Designing a nanobody against an Actinomycetes carrier domain-containing protein

The target is a carrier domain-containing protein from Actinomycetes, or one domain of it: MSDDVISTVTGIVAGEFGLPAADIGPDVDLGSLEGADSVKVLRAVAKIERTYDIELEDDQVFGLKTVRDAATLVVATLAEKEPSGGGR

The starting binder is a nanobody, numbered sequentially along its chain: QVQLQESGGGLVQAGGSLRLSCTTSGFTSSIHLLSWFRQAPGEEREFVGAIVVSKGSTYYADSVKGRFTISRDNAKNTFYLQMNSLKTEDTAVYYCAALTSPSNAGVSPYWYDYWGQGTQVTVSS

A model of the two together, with the target as the first chain:
């Protein structure tokens, strides 16, 4: 897992939640954070999608709890989007 | 007064079935998510499944997929958890929960604003 992806996702979440990035551990349940609400998560996911030019599937996003979960989805989605042997 | 009330819990043998109900009342805002969680003694509250009210889309924890089904009766302000092929591991207090704000995430209990008191489900071997 690239620390760059975790760092970028952390920054996006921090910006939406109004928290310092240093206060957000990669394995912390985002719902437990100060000022957490579902609209902030919705905005954070949209910004992650724009930042990486990806579309995350609804069921994958529904199950997210942590920055590490989101970073893992970003990495996996980027790998699928550009398969070396597939074609489209 | 916003209220969620679970019913239908009880004792059932492994392999059996049980249907839980959750009746909602007193909501002044539209409900976005209706969800079931469960908690066994000494464990954290665990996501079971949810329905996105406006779309009817359902989501389930991997441990219950294919065995549990959520459905809703809008006329009765009630949603249901049909539990089939029950296992002793399903023994827990089951809670219904509601979220009235938009969200694309819903497996964490921290997101839900409203909770029922819970109903006990006990699965005997």

Every structure and effect on binding described here comes from calculation rather than experiment.

Step 1 applies L33T+N104P+A105I to the starting design, with essentially no predicted effect. Binder T33 touches target F62 as the leucine did. In the binder's CDR3 loop, P104 keeps the backbone hydrogen bond to target F62 and adds target V41 to its neighbors, while I105 rests against target V41, V61 and F62, which alanine only grazed. The extra contact brings no net benefit, so the starting design remains the template, the best design so far.

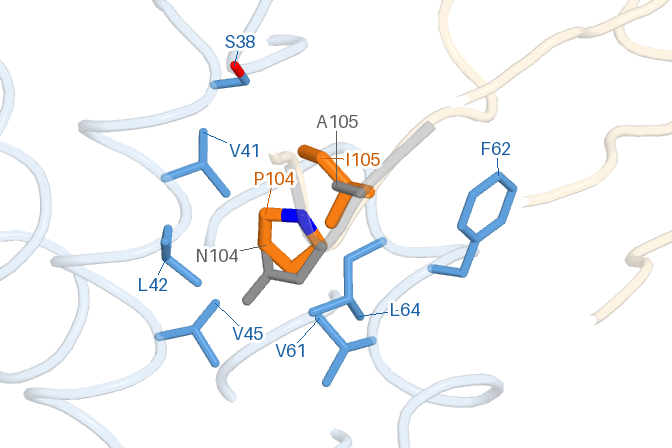
N104P+A105I near target V41, V61 and F62, with old side chains gray, new ones orange and target residues blue. In every panel, a dashed line is a polar contact in that particular model; the text follows the consensus of the predictions, so the two can differ.

Step 2, S101D+N104Q+Y110R, is predicted to destabilize the complex greatly. In the template, binder S101 grazes target S38, binder N104 meets target L42 and V61, and binder Y110 covers target D29, G31 and S32. The variant cannot be placed reliably, so what becomes of these contacts is unknown.

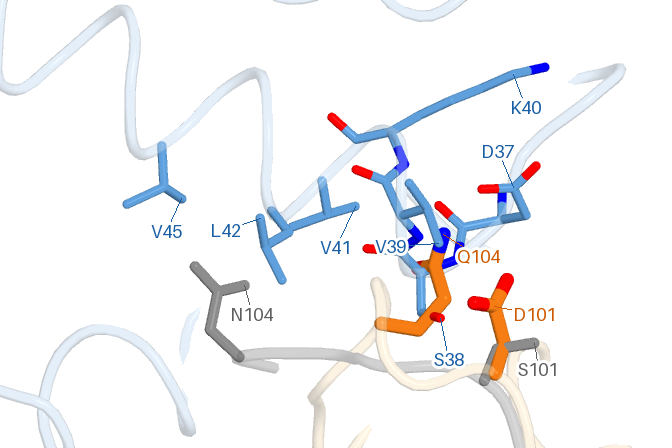
S101D+N104Q overlaid on the template's pose, near target S38, V41 and L42.

Step 3 makes S103L+N104W+W111F, a predicted loss. No dependable binding geometry emerges. Binder W111 normally spans target L30, G31, A36, D37, S38 and V41, a patch phenylalanine may cover less well, though the bulk added at binder 104 could also be responsible.

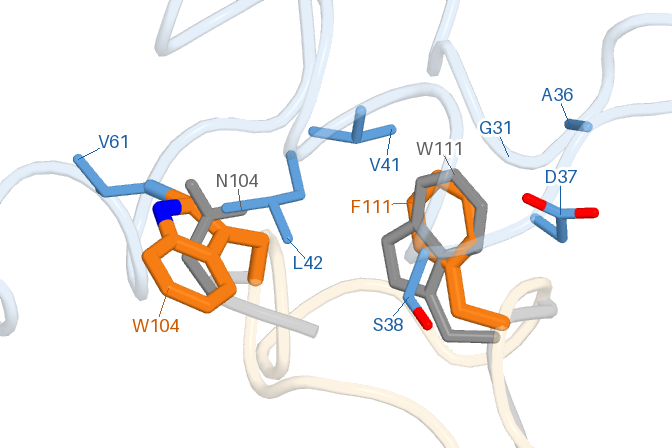
N104W+W111F with target G31, A36, V41 and L42.

In step 4, P102M+N104I+A105I is disfavored by the calculation. Binder P102 makes a backbone hydrogen bond to target S38 in the template. Removing its ring may loosen the loop, but the variant's placement is too uncertain to tell.

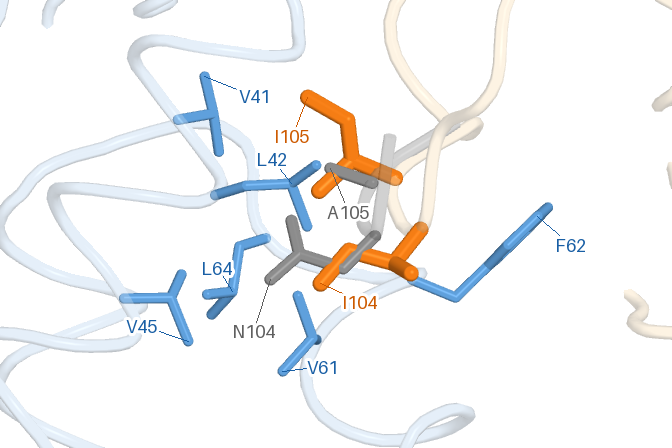
N104I+A105I beside target V41, L42, V61 and F62.

Step 5 introduces S103D+G106A+V107D and gives a large predicted loss, with no reliable model. In the template, binder G106 bonds backbone to backbone with target F62, and binder V107 lies against target F62, G63 and K65. An added methyl might crowd that bond, and the aspartates may be costly to bury.

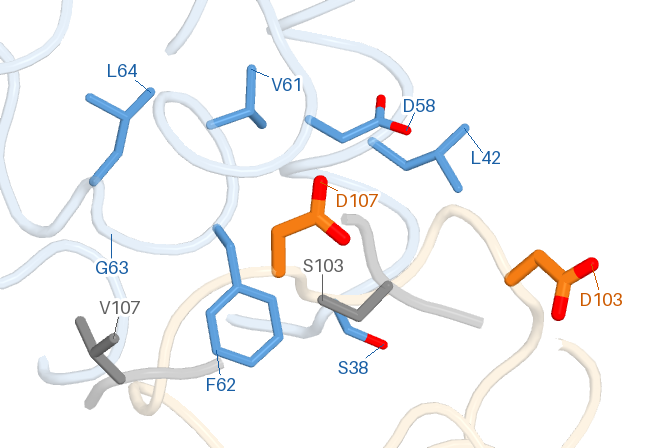
S103D+V107D overlaid on the template's pose, near target S38, F62 and G63.

Step 6, V52I+S103L+A105I, is predicted to stabilize the complex. Binder L103 reaches beyond target S38 to V41 and L42, and binder I105 settles against target V61 and L64, while binder I52 makes no lasting contact. The neighbors adjust: binder S101 takes over from P102 in bonding to target S38, and binder N104 leaves target L42 and V61 for D58, which also forms a salt bridge with binder K55. Better coverage of the nonpolar helix surfaces plausibly helps, though no single change is isolated. This variant becomes the template.

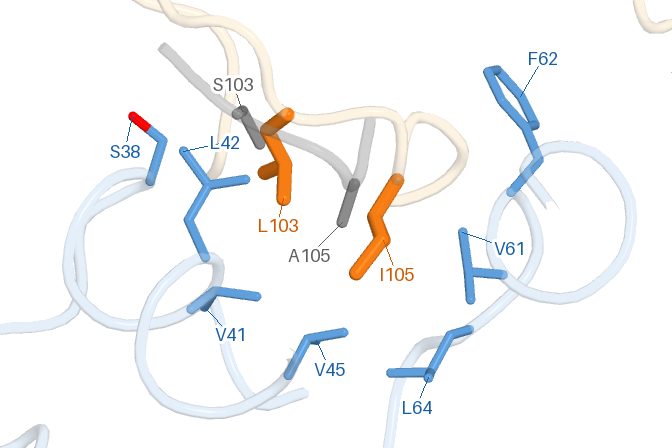
S103L+A105I among target S38, V41, L42, V61 and L64.

With S101I+P102F+N104L, step 7 is strongly disfavored. Binder I101 cannot make serine's hydrogen bond to target S38, although the backbone of binder F102 supplies one. Binder L104 trades a hydrogen bond with target D58 for contact with target L42 and V61. Binder K55 loses its salt bridge, and binder L103 leaves target V41 and L42. Adding hydrophobic side chains can apparently displace more than it gains.

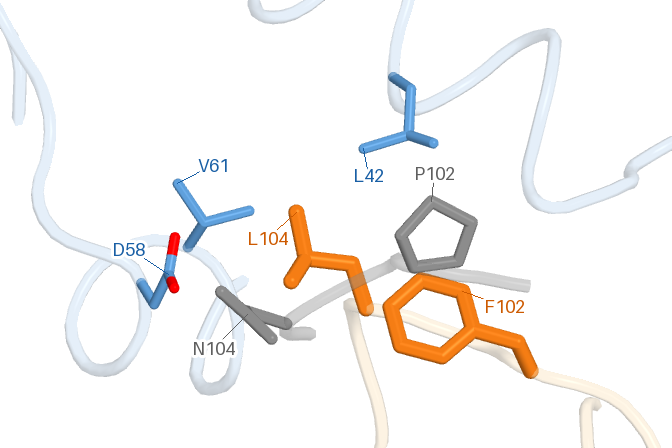
P102F+N104L with target L42, D58 and V61.

Step 8 tries S29F+L33T+L103F, and the calculation disfavors it. Binder F103 keeps target S38 and L42 but misses V41, and binder N104 lets go of target D58. Binder F29 has no steady partner, while T33 still touches target F62. The flat ring at binder 103 may fit less well than leucine.

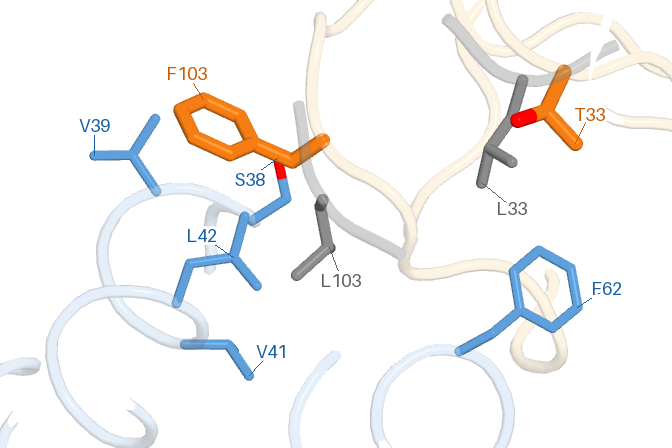
L33T+L103F near target S38, V41, L42 and F62.

Step 9 makes P102D+N104P+Y110L, a predicted gain. Binder position 104 shifts from target D58 to the nonpolar V41 and L42, binder D102 only skims the surface, and binder L110 covers target D29, G31 and S32 as tyrosine did. Some contacts go, including binder S101's hydrogen bond. Proline at 104 may brace the loop against the target helix, although it brought no net gain with different companions in step 1. All three changes enter the template.

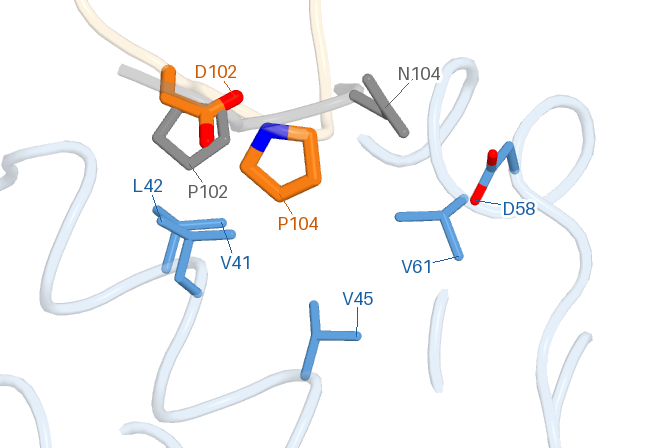
P102D+N104P beside target V41, L42 and D58.

Step 10, S29F+L33T+S101A, is predicted to destabilize the complex. Binder F29 makes no steady contact, binder T33 stays on target F62, and binder A101 grazes target S38 as serine did. Binder P104 even gains a backbone hydrogen bond to target F62, so the contacts do not explain the loss.

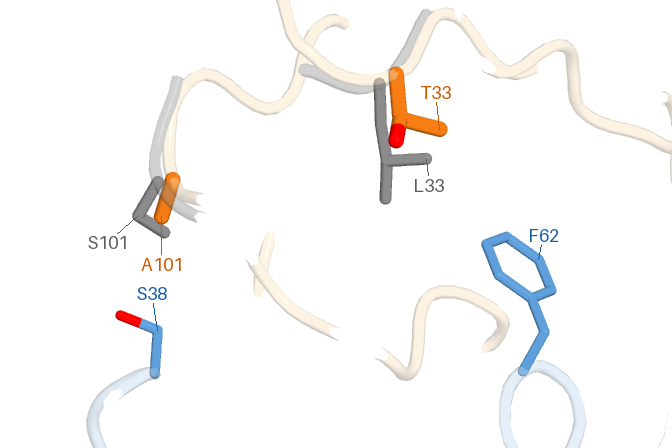
L33T+S101A with target S38 and F62.

In step 11, S29F+L99A+S101A brings a large predicted loss. None of these positions engages the target firmly before or after. Binder L103 slips off target V41 while binder P104 gains the backbone bond to target F62, shifts that hardly account for so large an effect.

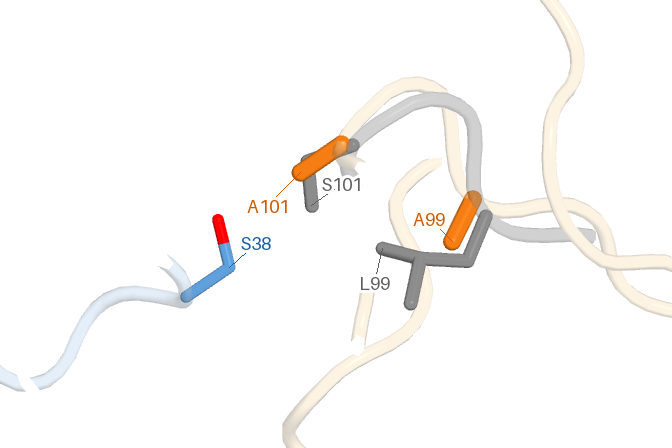
L99A+S101A with target S38.

Step 12 introduces Y59W+L103I+W111V, which the calculation strongly disfavors. The template has binder Y59 on target D59 and F62, and binder L103 on target S38 and V41. No trustworthy arrangement is found for the variant, but valine seems too small to replace the broad ring of binder W111.

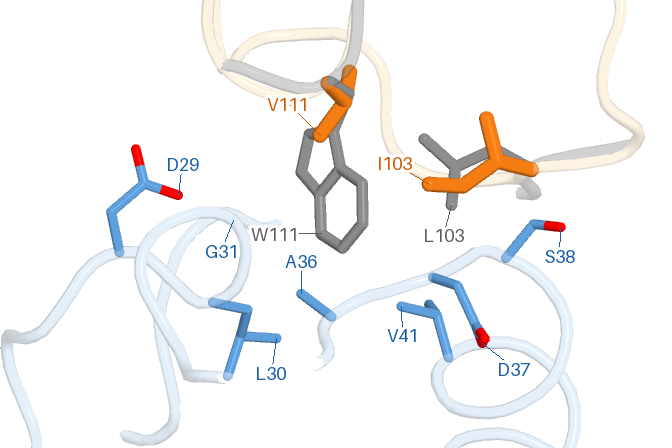
L103I+W111V overlaid on the template's pose, near target L30, A36, S38 and V41.

Step 13, L110Y+W111T+Y112L, is a large predicted loss and leaves the binding geometry unresolved. Earlier templates accommodated tyrosine at binder 110, and binder Y112 only brushes target F62. Suspicion therefore falls on replacing binder W111 with a small polar residue.

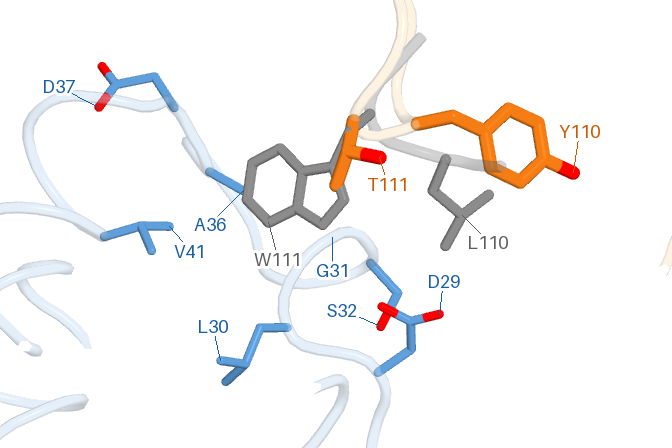
L110Y+W111T overlaid on the template's pose, near target D29, L30, G31 and A36.

For step 14, I105W+V107T+L110N is predicted to destabilize the complex severely. Tryptophan may overfill the space binder I105 occupies against target V41 and V61, and the other changes put polar groups where aliphatic ones lay. Without a dependable model, these remain guesses.

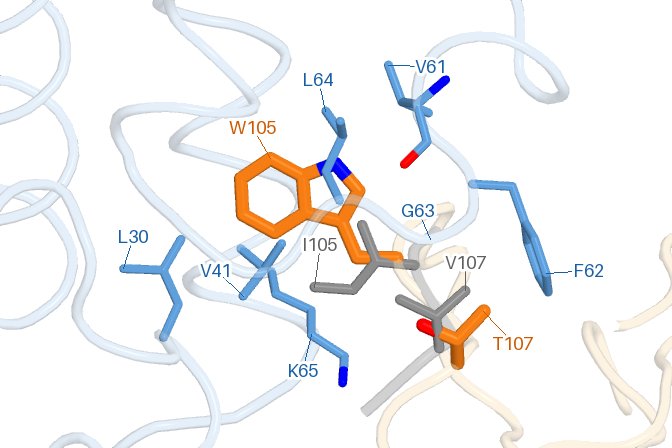
I105W+V107T among target V41, V61, F62 and K65.

Step 15 makes D102L+P104F+V107W and is strongly disfavored. Large rings replace compact binder residues, P104 on target V41 and L42 and V107 on target F62, G63 and K65. Crowding is plausible, though the variant cannot be positioned with confidence.

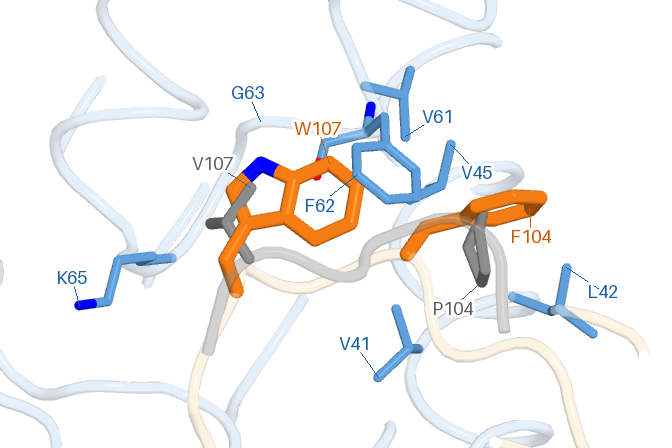
P104F+V107W overlaid on the template's pose, near target V41, L42, F62 and K65.

In step 16, S29F+L33T+L99A is favored by the calculation. None of the new side chains holds a steady target contact, and binder position 33 leaves target F62. Elsewhere, binder S101 regains its hydrogen bond to target S38, binder P104 adds contact with target S38 and the backbone bond to F62, and binder L103 withdraws from target S38 and V41. The benefit may thus come indirectly, from a resettled CDR3. Steps 10 and 11 each combined two of these changes with S101A, which suggests that the serine hydroxyl matters. This variant becomes the template.

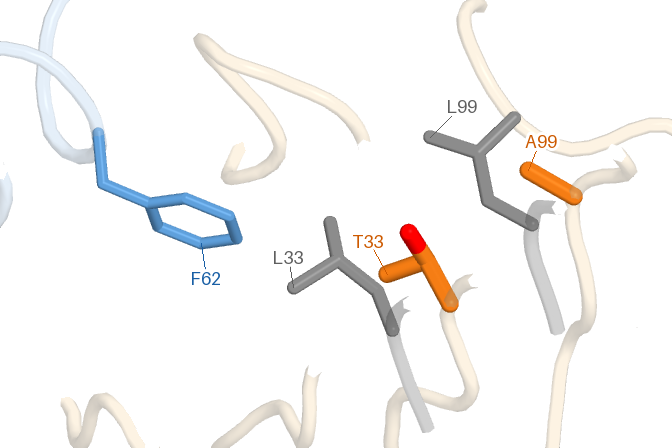
L33T+L99A with target F62.

Step 17, A50G+P104E+W111V, gives a large predicted loss and no reliable placement. It removes the binder methyl touching target F62, brings a charge toward target V41 and L42, and again shrinks binder W111. Any of these could contribute.

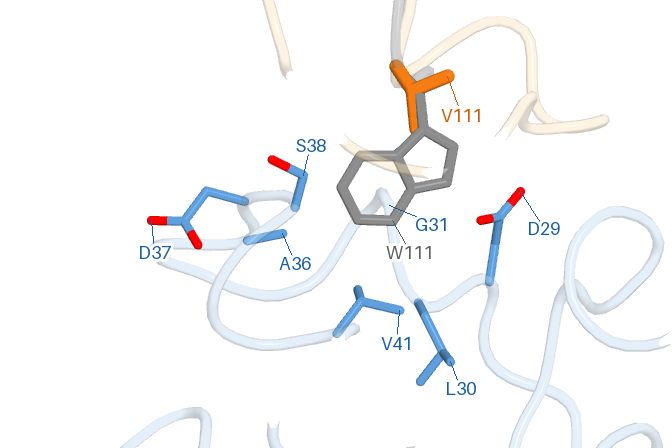
W111V overlaid on the template's pose, near target L30, G31, A36 and V41.

The best design is the one from step 16, strongly favored over the start by the calculation. It carries S29F+L33T+V52I+L99A+P102D+S103L+N104P+A105I+Y110L.

Its sequence is: QVQLQESGGGLVQAGGSLRLSCTTSGFTFSIHTLSWFRQAPGEEREFVGAIIVSKGSTYYADSVKGRFTISRDNAKNTFYLQMNSLKTEDTAVYYCAAATSDLPIGVSPLWYDYWGQGTQVTVSS

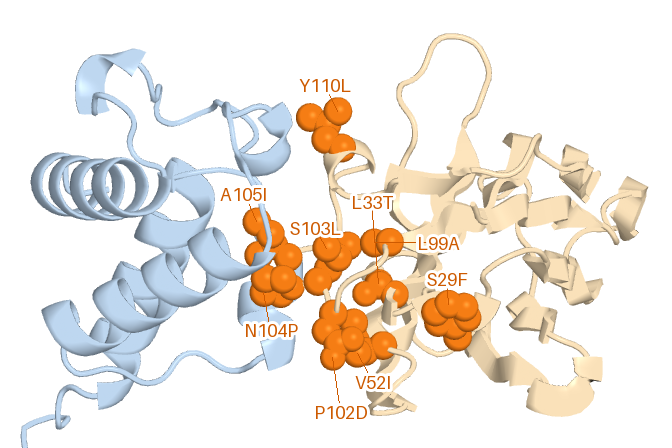
The whole final complex, with the target pale blue, the binder pale orange and side chains that differ from the start as orange spheres.

Against this target, the predictions favor a CDR3 with compact nonpolar side chains: binder P104 on target S38, V41 and L42, binder I105 on target L30, V41 and V61, and binder V107 on target F62, G63 and K65. Target F62 is a hub, also touched by binder F47, A50 and Y59 and bonded through its backbone to binder P104 and G106. Binder W111 supplies a broad ring over target L30, G31, A36, D37 and V41, while leucine or tyrosine fits at binder 110. The best design also keeps two small hydrogen-bonding residues, binder S101 for target S38 and binder S108 for target D29.

The predictions argue against shrinking binder W111, replacing binder S101, or putting aromatic bulk at binder 104, 105 or 107 or negative charge at 104 or 107. Each of those changes came with others, so these are patterns across variants rather than isolated effects.